The target is a STAS domain-containing protein from Streptomyces.

Target sequence: MDATSRTDSVPVKVDPDTSTVWLYGQATGARKALVTQHLAALLSEGRDDITVDLTGATGLSNALLDVFAAIACLMEPPRRLIVHAPASLGIAQRLSARLPKPDSPSLALRLTVLER

Starting antibody Fv, numbered sequentially along each chain: VH: QVQLVQSGGEVKKPGASVKVSCKASGYTFSYYIISWVRQAPGQGLEWMGWIFTDIDFTNYEQKFQGRVTMTTDTSTGTAYMELRSLTSDDTAVYYCAREDLGESKGPGFRLIDVWGQGTTVTVSS VL: DIQLTQSPDSLAVSLGERATINCKSSQSLNEPNIEYFRLAWYQQKPGQPPKLLIYWADNRESGVPDRFSGSGSGTDFTLTISSLQAEDVAVYYCQQASVRSYTFGGGTKVDIK

Co-folded model of the target and the binder:
């Protein structure tokens, strides 16, 4: 129990008015509970599209990808989960590989991945 | 064959807790929501909450918030509902039920398509 | 919160006759740019769990006899059993679903006259 277990990185930013969650830096699985909590709140309390902005992220764990996949499956069209990500993170391919029914046409109505 | 098989009936005293299990089979457990619905004697159906099985994401009806905990064990395909601080008003049959995330009926429609057999919980002094 | 009110509370109908069950929502179930309603009907026989009959207000679930039909829009929905059979003696519930919550109607008991 010491300074080596402490992190000073900016973990997660949330704006309920725009239904947006930002992840910065190396987004590890340690953030799973917090990210799930924020996305769950946006899902339950609003009706707008939900945006996950990863443009400030340098890495993303598969545990967080599992959270995004689950939230997308809970979206009710025309409401979407929109993921903005650097192309270097490979999010579109990685998310597709983790979806419960990858050939489902209804998922394309609920999930949009925008890569640069 | 898709099935939800629940644990047996229980008799509890006021102030105790009960934990009901719901074993799923015949489908991929992590692709669905499990809802819990109860029915007091001679009464209608009352939704208690649901859990998304893959990430333990829960949504509880306000009446039960603080008294209910829903969990899953994805390795066994089992969902659990625990209700604490029981009173005689909690005497009911408790059902688990599977929700289709809109894949079988079309986009975005959430539908309870399979029900467990029910678990009778009796709270009496 | 959306409330569902069913009427009547109970109904007795002669074999082969029509049974009609109403469900009224406190708020419109219309969704913008969507032409379906998130309303379902369930049948519950004594000692059994509920069983899905109708989804999206008017779509029959697989294996449900064609004497069962649903209709309605907005706030007013109807389940019709066109020719009541002995095995249709049950309690019928309407239900709406949203991300936030589910609501069930109070139920309508259908008996043979």
């Amino acid at each position: 129990m010491d300074a080596t277990s402490r992190t000073d990185s900016v973990p997660v930013k949330v704006d309920p008015d725009t239904s947006t969650v930002w992840l910065y830096g190396q987004a590890t699985g340690a953030r799973k509970a917090l990210v799930t909590q924020h996305l769950a709140a946006l899902l339950s309390e609003g009706r707008d599209d939900i945006t996950v902005d990863l443009t400030g992220a340098t890495g993303l764990s598969n545990a967080l990808l599992d959270v995004f996949a689950a939230i997308a499956c809970l979206m009710e069209p025309p409401r979407r989960l929109i993921v903005h990500a650097p192309a270097s993170l490979g999010i579109a391919q990685r998310l597709s590989a983790r979806l419960p029914k990858p050939d489902s046409p209804s998922l394309a109505l609920r999930l949009t991945v925008l890569e640069r | 064959q898709v099935q939800l098989v629940q644990s047996g009936g229980e008799v509890k005293k006021p102030g105790a807790s009960v934990k009901v299990s719901c074993k799923a089979s015949g489908y991929t457990f992590s692709y669905y929501i499990i809802s819990w619905v109860r029915q007091a004697p001679g009464q209608g159906l009352e939704w208690m909450g649901w859990i998304f099985t893959d990430i333990d994401f829960t949504n509880y009806e306000q009446k039960f918030q603080g008294r209910v905990t829903m969990t899953t064990d994805t390795s066994t395909g089992t969902a659990y509902m625990e209700l604490r601080s029981l009173t005689s008003d909690d005497t009911a049959v408790y059902y688990c039920a599977r929700e289709d995330l809109g894949e079988s009926k079309g986009p975005g429609f959430r539908l309870i398509d399979v029900w467990g057999q029910g678990t009778t919980v009796t709270v009496s002094s | 919160d959306i409330q569902l009110t069913q009427s009547p509370d109970s109904l007795a109908v002669s074999l082969g006759e029509r049974a009609t069950i109403n469900c009224k929502s406190s708020q419109s179930l219309n969704e913008p740019n969507i032409e379906y309603f998130r309303l379902a009907w369930y049948q519950q026989k004594p000692g059994q769990p509920p069983k899905l009959l109708i989804y999206w207000a008017d779509n029959r679930e697989s294996g449900v006899p064609d004497r069962f039909s649903g209709s309605g829009s907005g706030t007013d929905f109807t389940l019709t059993i066109s020719s009541l059979q002995a095995e249709d003696v049950a309690v019928y519930y309407c239900q709406q679903a949203s991300v936030r919550s589910y609501t069930f109607g109070g139920g309508t008991k259908v008996d043979i006259k």

Every structure and outcome described here comes from computation rather than measurement.

Once VH carries phenylalanine in place of Ile33 and glutamine in place of Glu103, and VL carries alanine in place of Arg38, the predicted interaction with the target is undermined. Neither the starting design nor this variant settles into a reliable pose, so contacts cannot explain the difference. The starting design remains the parent sequence, the best design so far, on which the next step builds.

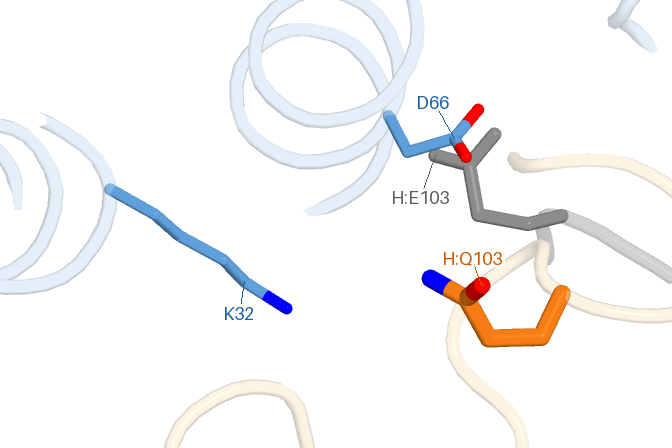
Glutamine in place of VH Glu103, with the old binder overlaid on the new pose near target Lys32 and Asp66 (old side chain gray, new one orange, target residues blue). Throughout, dashed lines are the polar contacts of just the one model drawn; the description keeps to bonds found in a majority of the models.

The binder bearing serine in place of VH Phe57, alanine in place of VH Pro107 and proline in place of VH Gly108 is expected to engage the target less tightly than the parent sequence does. The placement is again too uncertain to interpret, and the mutations are discarded.

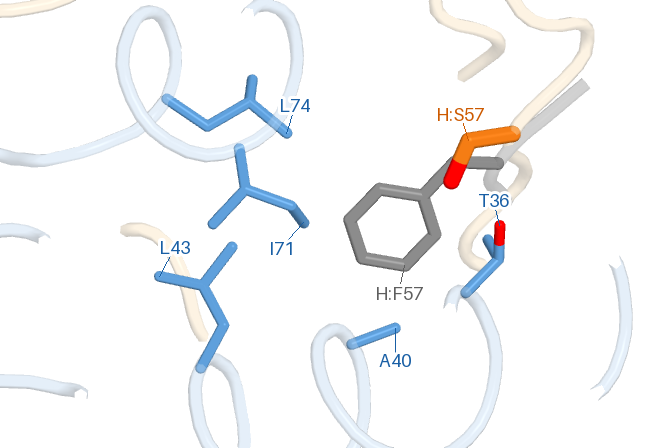
Serine in place of VH Phe57, with target Ala40, Leu43, Ile71 and Leu74.

For this binder, tryptophan in place of VH Tyr31 helps predicted binding. A credible pose now appears, with this CDR-H1 side chain resting against target Ala69, Ala70, Cys73 and Pro100. These small, largely nonpolar residues plausibly offer a surface that the broad indole ring covers better than tyrosine can. VH Trp31 enters the parent sequence.

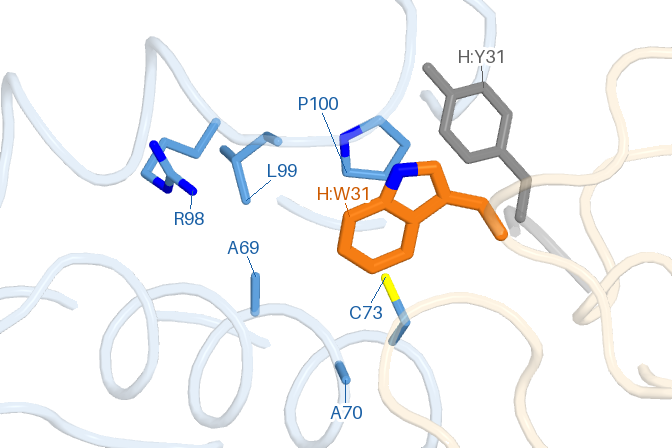
Tryptophan in place of VH Tyr31, with target Ala69, Ala70, Cys73 and Pro100.

In the variant with isoleucine in place of VH Phe52 and leucine in place of VL Glu31, predicted recognition of the target is about equal to that of the parent sequence. In CDR-H2, isoleucine keeps the ring's contacts with target Ala70 and Leu74 but no longer reaches Cys73. In CDR-L1, a salt bridge to target Arg47 gives way to packing against Glu76. The changes may each be minor or may offset one another, and neither is kept.

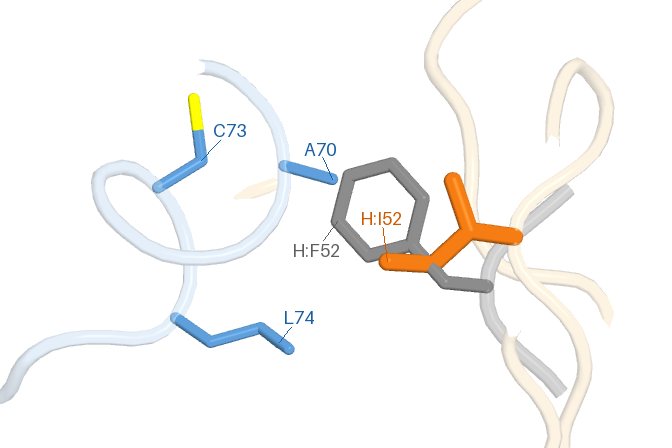
Isoleucine in place of VH Phe52, with target Ala70, Cys73 and Leu74.

The variant with arginine in place of VH Trp31, aspartate in place of VH Phe52 and tyrosine in place of VL Arg100 shows greatly reduced binding in the prediction. No dependable pose survives. Both VH aromatics had lain against target Ala70 and Cys73, a nonpolar patch likely to be a poor home for charges. However, VL Arg100 also gives up its hydrogen bond to the backbone of target Ser44, so the cause cannot be narrowed down. The parent sequence stands.

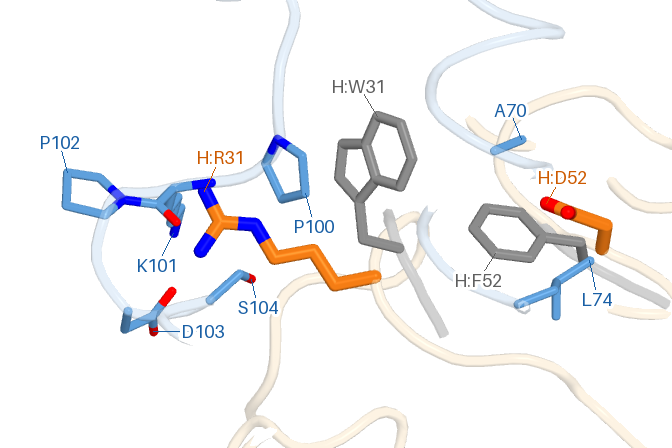
Arginine and aspartate in place of VH Trp31 and Phe52, overlaid on the earlier pose near target Ala70, Leu74 and Pro100.

With serine in place of VH Gly102 and phenylalanine in place of VL Asn33, the modelled interface becomes stronger. The asparagine had met only target Pro78, whereas the phenylalanine spreads over Pro77, Pro78 and Leu109. Proline rings make good partners for aromatic faces, which may explain the gain. The serine, in CDR-H3, merely grazes target Pro100 and Lys101, while neighboring VH Leu101 gains contact with target Leu74. The two mutations are not tested separately, and both are carried forward.

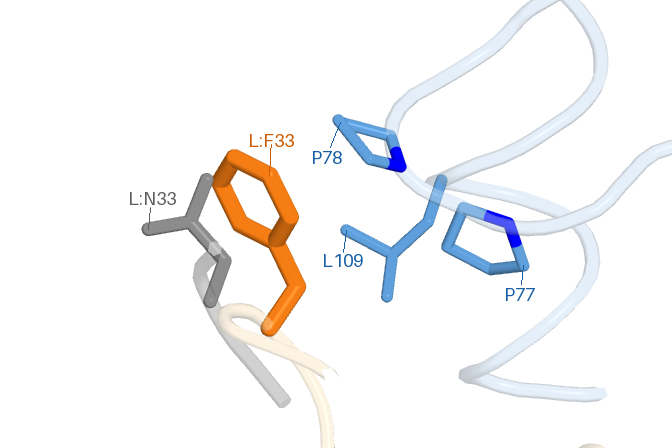
Phenylalanine in place of VL Asn33, with the old binder overlaid on the new pose near target Pro77, Pro78 and Leu109.

Once the binder has glycine in place of VH Pro107, serine in place of VL Ile34 and lysine in place of VL Arg100, the computed interaction is severely undermined. The serine abandons isoleucine's packing against target Pro77, and the lysine lacks arginine's hydrogen bonds to the backbone of target Ser44 and Gly46. The glycine gains a backbone hydrogen bond to target Ser106, but the pose moves, and VH Trp31, Ile55 and Leu101 all lose packing. The damage seems to spread well beyond the mutated sites, and nothing is retained.

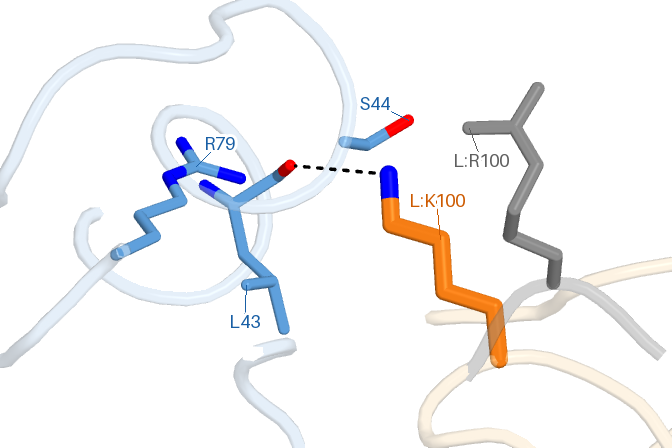
Lysine in place of VL Arg100, with the old binder overlaid on the new pose near target Leu43, Ser44 and Arg79.

The binder bearing tyrosine in place of VH Arg110 is predicted to engage the target less tightly than the parent sequence does. This CDR-H3 arginine forms a salt bridge with target Glu76, lies against Leu74 and donates a hydrogen bond to that leucine's backbone. Tyrosine makes no lasting contact, and nearby CDR-L3 contacts loosen too. The site evidently suits a long, positively charged donor, and the arginine stays.

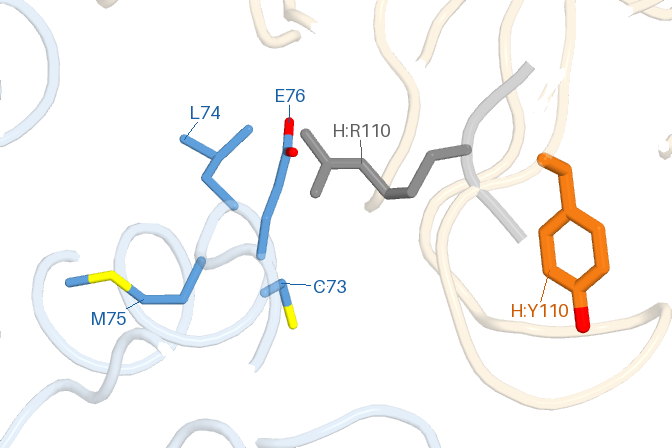
Tyrosine in place of VH Arg110, with target Leu74, Met75 and Glu76.

In VH, the combination of arginine in place of Trp31, asparagine in place of Ser102 and tyrosine in place of Ser104 hinders predicted binding. The arginine finds a salt bridge to target Asp66 and a hydrogen bond to the backbone of Arg98, but it approaches that residue's positive charge and loses tryptophan's contacts with Ala69 and Cys73. The other new side chains make little or no contact. The polar gains probably fail to repay the lost packing, and the parent sequence is unchanged.

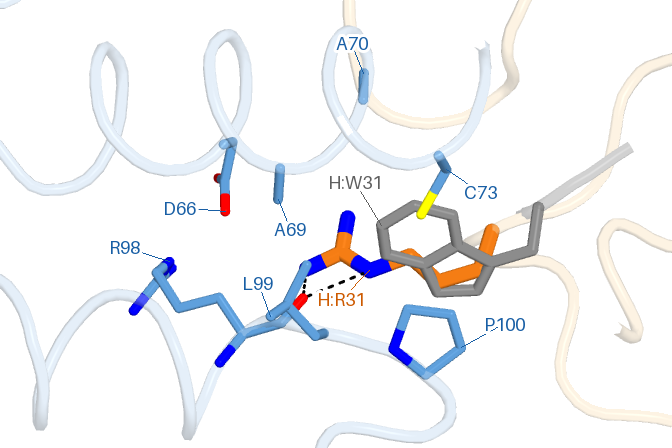
Arginine in place of VH Trp31, with target Asp66, Ala69, Cys73, Arg98 and Pro100.

In the variant with arginine in place of VH Asp54 and tyrosine in place of VL Glu31, predicted recognition is improved over the parent sequence. The aspartate had only brushed target Lys32, whereas arginine pairs with target Asp66, despite the like charge of nearby Arg98. This time the salt bridge comes without sacrificing VH Trp31. The tyrosine turns a glancing contact with target Pro77 into packing. Either mutation could account for the gain, and both join the parent sequence.

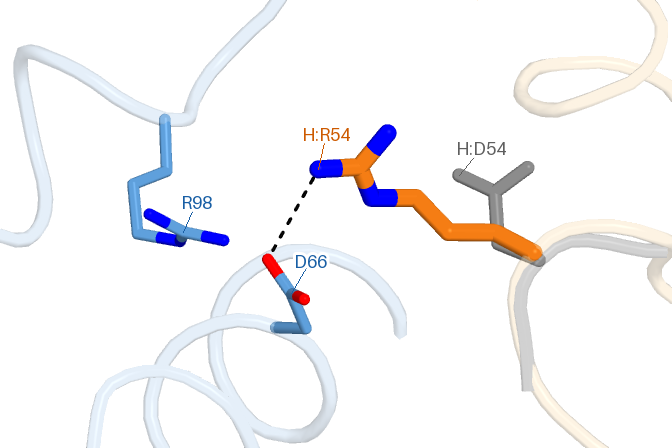
Arginine in place of VH Asp54, with target Asp66 and Arg98.

The variant whose VH has leucine in place of Trp31, alanine in place of Phe52 and threonine in place of Glu103 shows sharply reduced binding in the model. Leucine holds only target Pro100, and alanine reaches neither Ala70 nor Leu74. Threonine loses glutamate's salt bridge to target Arg110 and its hydrogen bonds with target Lys101 and Ser104. Nonpolar character alone appears insufficient when side chains are too small, although the polar losses may matter as much. All three are discarded.

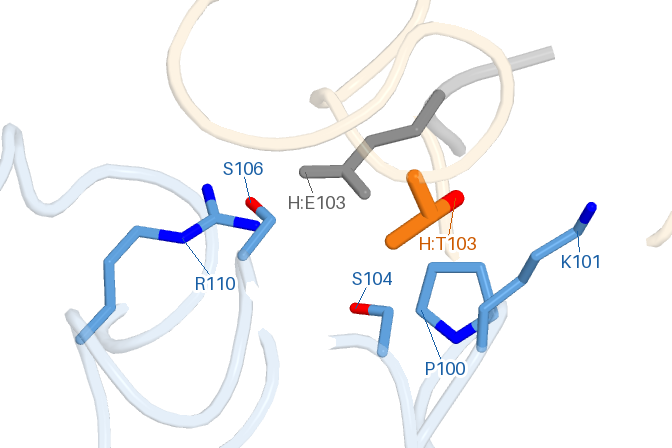
Threonine in place of VH Glu103, with target Lys101, Ser104 and Arg110.

With tyrosine in place of VH Phe52 and isoleucine in place of VH Ser102, the modelled interface is neither clearly stronger nor weaker. Tyrosine still meets target Ala70 and Leu74, and isoleucine lies against target Pro100 as serine does in the parent sequence. VH Arg54 gains a hydrogen bond to the backbone of target Arg98, perhaps offsetting the withdrawal of VH Trp31 from Ala69 and Cys73. Neither mutation is adopted.

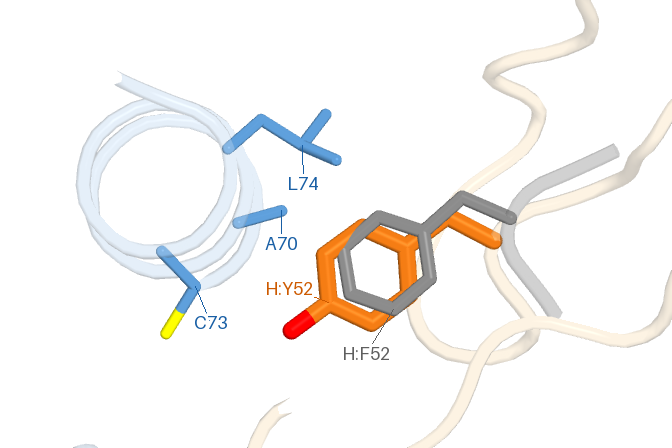
Tyrosine in place of VH Phe52, with target Ala70, Cys73 and Leu74.

Once tyrosine in place of VH Phe52 is combined with leucine in place of VH Ile112 and lysine in place of VL Arg100, the predicted interaction is undermined. Here the tyrosine loses target Leu74, and VH Trp31 again leaves Ala69 and Cys73. Lysine preserves the hydrogen bond to the backbone of target Ser44, and VH position 112 makes no stable contact with either side chain. Poorer nonpolar packing is thus a plausible cause, and the parent sequence stands.

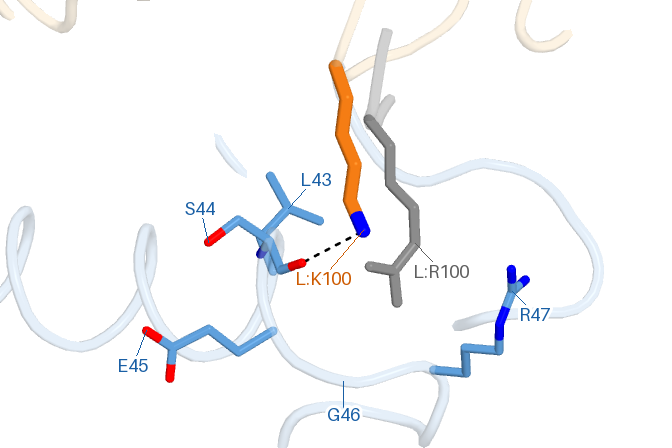
Lysine in place of VL Arg100, with target Leu43, Ser44 and Arg47.

The binder bearing methionine in place of VH Glu103, tyrosine in place of VL Arg38 and proline in place of VL Val99 is expected to engage the target less tightly than the parent sequence does. Methionine and tyrosine still touch target Arg110 and Glu76, respectively, but cannot form the former salt bridges. Proline, which has no amide hydrogen, loses valine's backbone hydrogen bond to target Glu76 and its packing against Leu43. The pose also changes. Touching these charged residues seems a poor substitute for pairing with them, and the step is rejected.

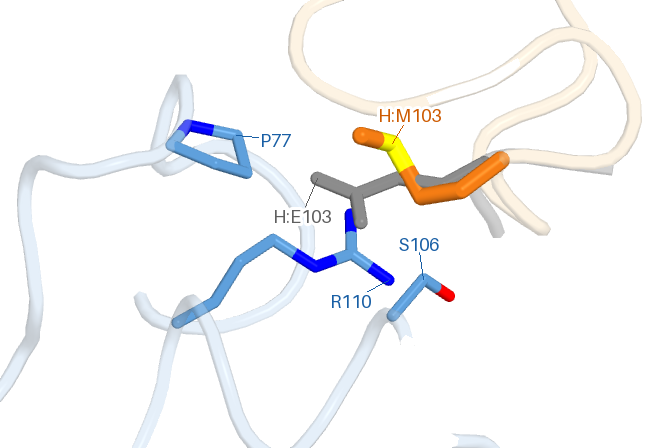
Methionine in place of VH Glu103, with the old binder overlaid on the new pose near target Pro77, Ser106 and Arg110.

In VH, the combination of leucine in place of Phe57, aspartate in place of Ser104 and glutamate in place of Lys105 helps predicted binding. Leucine keeps target Ala40 but gives up Leu43, Ile71 and Leu74, so its own contacts do not explain the gain. Where serine had no firm partner, aspartate hydrogen-bonds to target Ser104 and rests against Ser106. VH Glu103 switches its salt bridge from target Arg110 to Lys101, and VH Leu101 gains target Cys73. The new glutamate has no stable contact, though a more acidic CDR-H3 may suit this basic stretch of the target. All three mutations are carried forward.

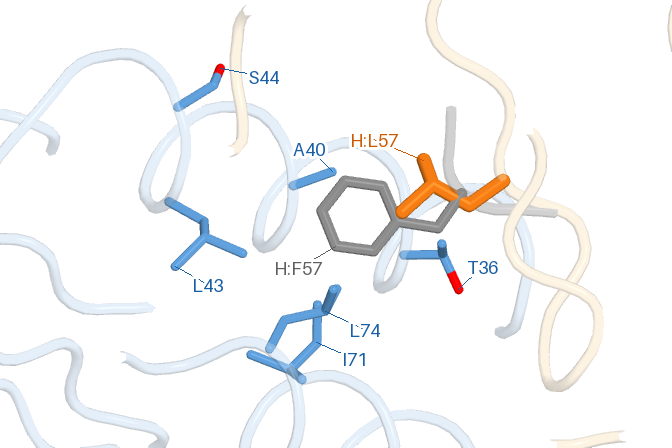
Leucine in place of VH Phe57, with target Ala40, Leu43, Ile71 and Leu74.

In the variant with histidine in place of VH Leu57 and aspartate in place of VH Phe109, predicted recognition is far poorer than in the parent sequence. Histidine keeps target Ala40 and adds Thr36. The phenylalanine had packed against target Arg110, but aspartate forms no lasting contact despite its complementary charge. VH Leu101 also loses target Cys73 and Leu74, suggesting that the ring helps seat CDR-H3, although this step does not isolate its role. Neither mutation is kept.

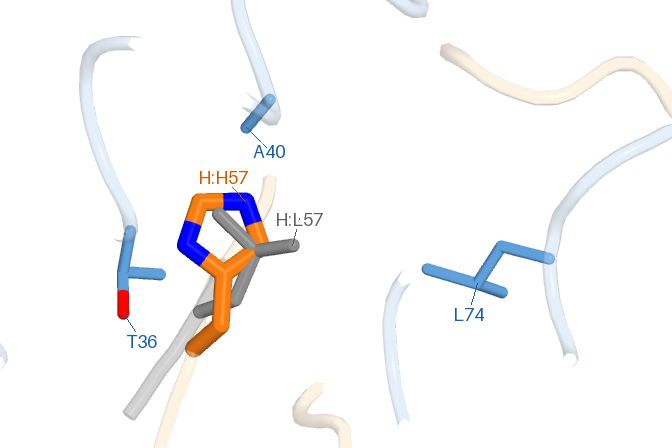
Histidine in place of VH Leu57, with target Thr36, Ala40 and Leu74.

The variant with only tyrosine in place of VH Phe52 shows reduced binding in the prediction. The ring still meets target Ala70 and Leu74, but the pose shifts, and VH Trp31 slides from Ala69, Ala70 and Cys73 toward Arg98 and Leu99. Every variant with this tyrosine pulls the tryptophan off Ala69 and Cys73, so the added hydroxyl probably disturbs the shared fit, a cost that may have been masked in the earlier pairing with VH Ile102. Phenylalanine stays.

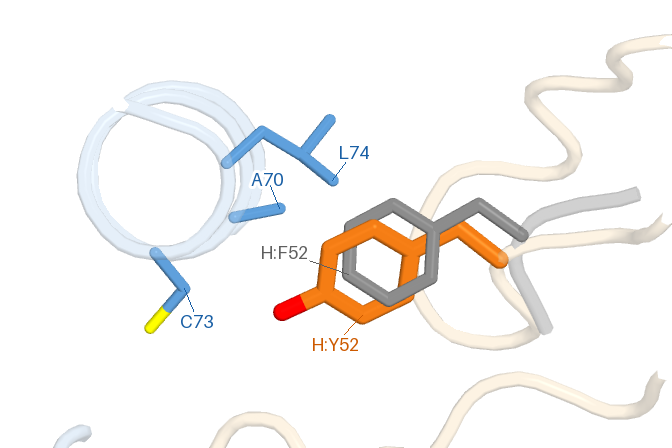
Tyrosine alone in place of VH Phe52, with target Ala70, Cys73 and Leu74.

The best design overall carries VH Trp31, Arg54, Leu57, Ser102, Asp104 and Glu105, together with VL Tyr31 and Phe33. Its predicted binding is far better than that of the starting design, although confidence in the interface is only moderate.

Final sequence: VH: QVQLVQSGGEVKKPGASVKVSCKASGYTFSWYIISWVRQAPGQGLEWMGWIFTRIDLTNYEQKFQGRVTMTTDTSTGTAYMELRSLTSDDTAVYYCAREDLSEDEGPGFRLIDVWGQGTTVTVSS VL: DIQLTQSPDSLAVSLGERATINCKSSQSLNYPFIEYFRLAWYQQKPGQPPKLLIYWADNRESGVPDRFSGSGSGTDFTLTISSLQAEDVAVYYCQQASVRSYTFGGGTKVDIK

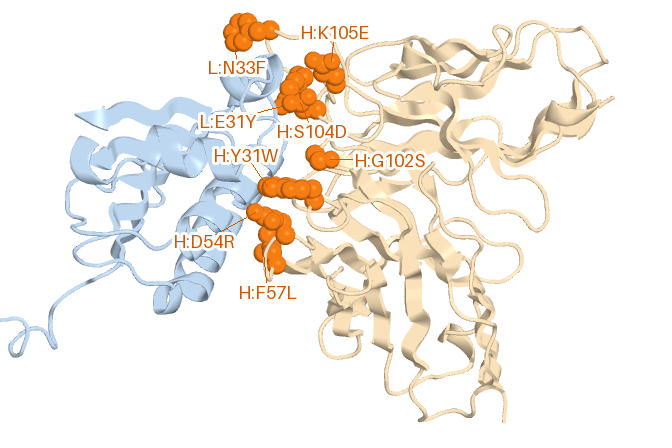
The whole final complex, with the target pale blue, the binder pale orange and side chains that differ from the start as orange spheres.

The predictions favor a binder that covers the target's helical patch of Ala69, Ala70, Cys73 and Leu74 with large nonpolar side chains: tryptophan at VH 31 and phenylalanine at VH 52, supported by VH Ile55 and Leu101. They also favor nonpolar packing against target Pro77 and Pro78, supplied by VL Ile34 and Phe33, and against Leu43, supplied by VL Val99.

Around this core, the favored design matches charges. VH Arg54 pairs with target Asp66, VH Arg110 and VL Arg38 with target Glu76, and VH Glu103 with target Lys101. VH Asp104 hydrogen-bonds to target Ser104, VL Arg100 to the backbone of target Ser44, and VH Phe109 lies against target Arg110.

Single mutations support tryptophan at VH 31, phenylalanine over tyrosine at VH 52 and arginine at VH 110, while the other preferences rest on combined changes and modelled contacts. The predictions argue against small or charged side chains at VH 31 and 52, against trading salt bridges for simple packing, and against replacing a well-packed ring with a charge merely because an opposite charge lies nearby.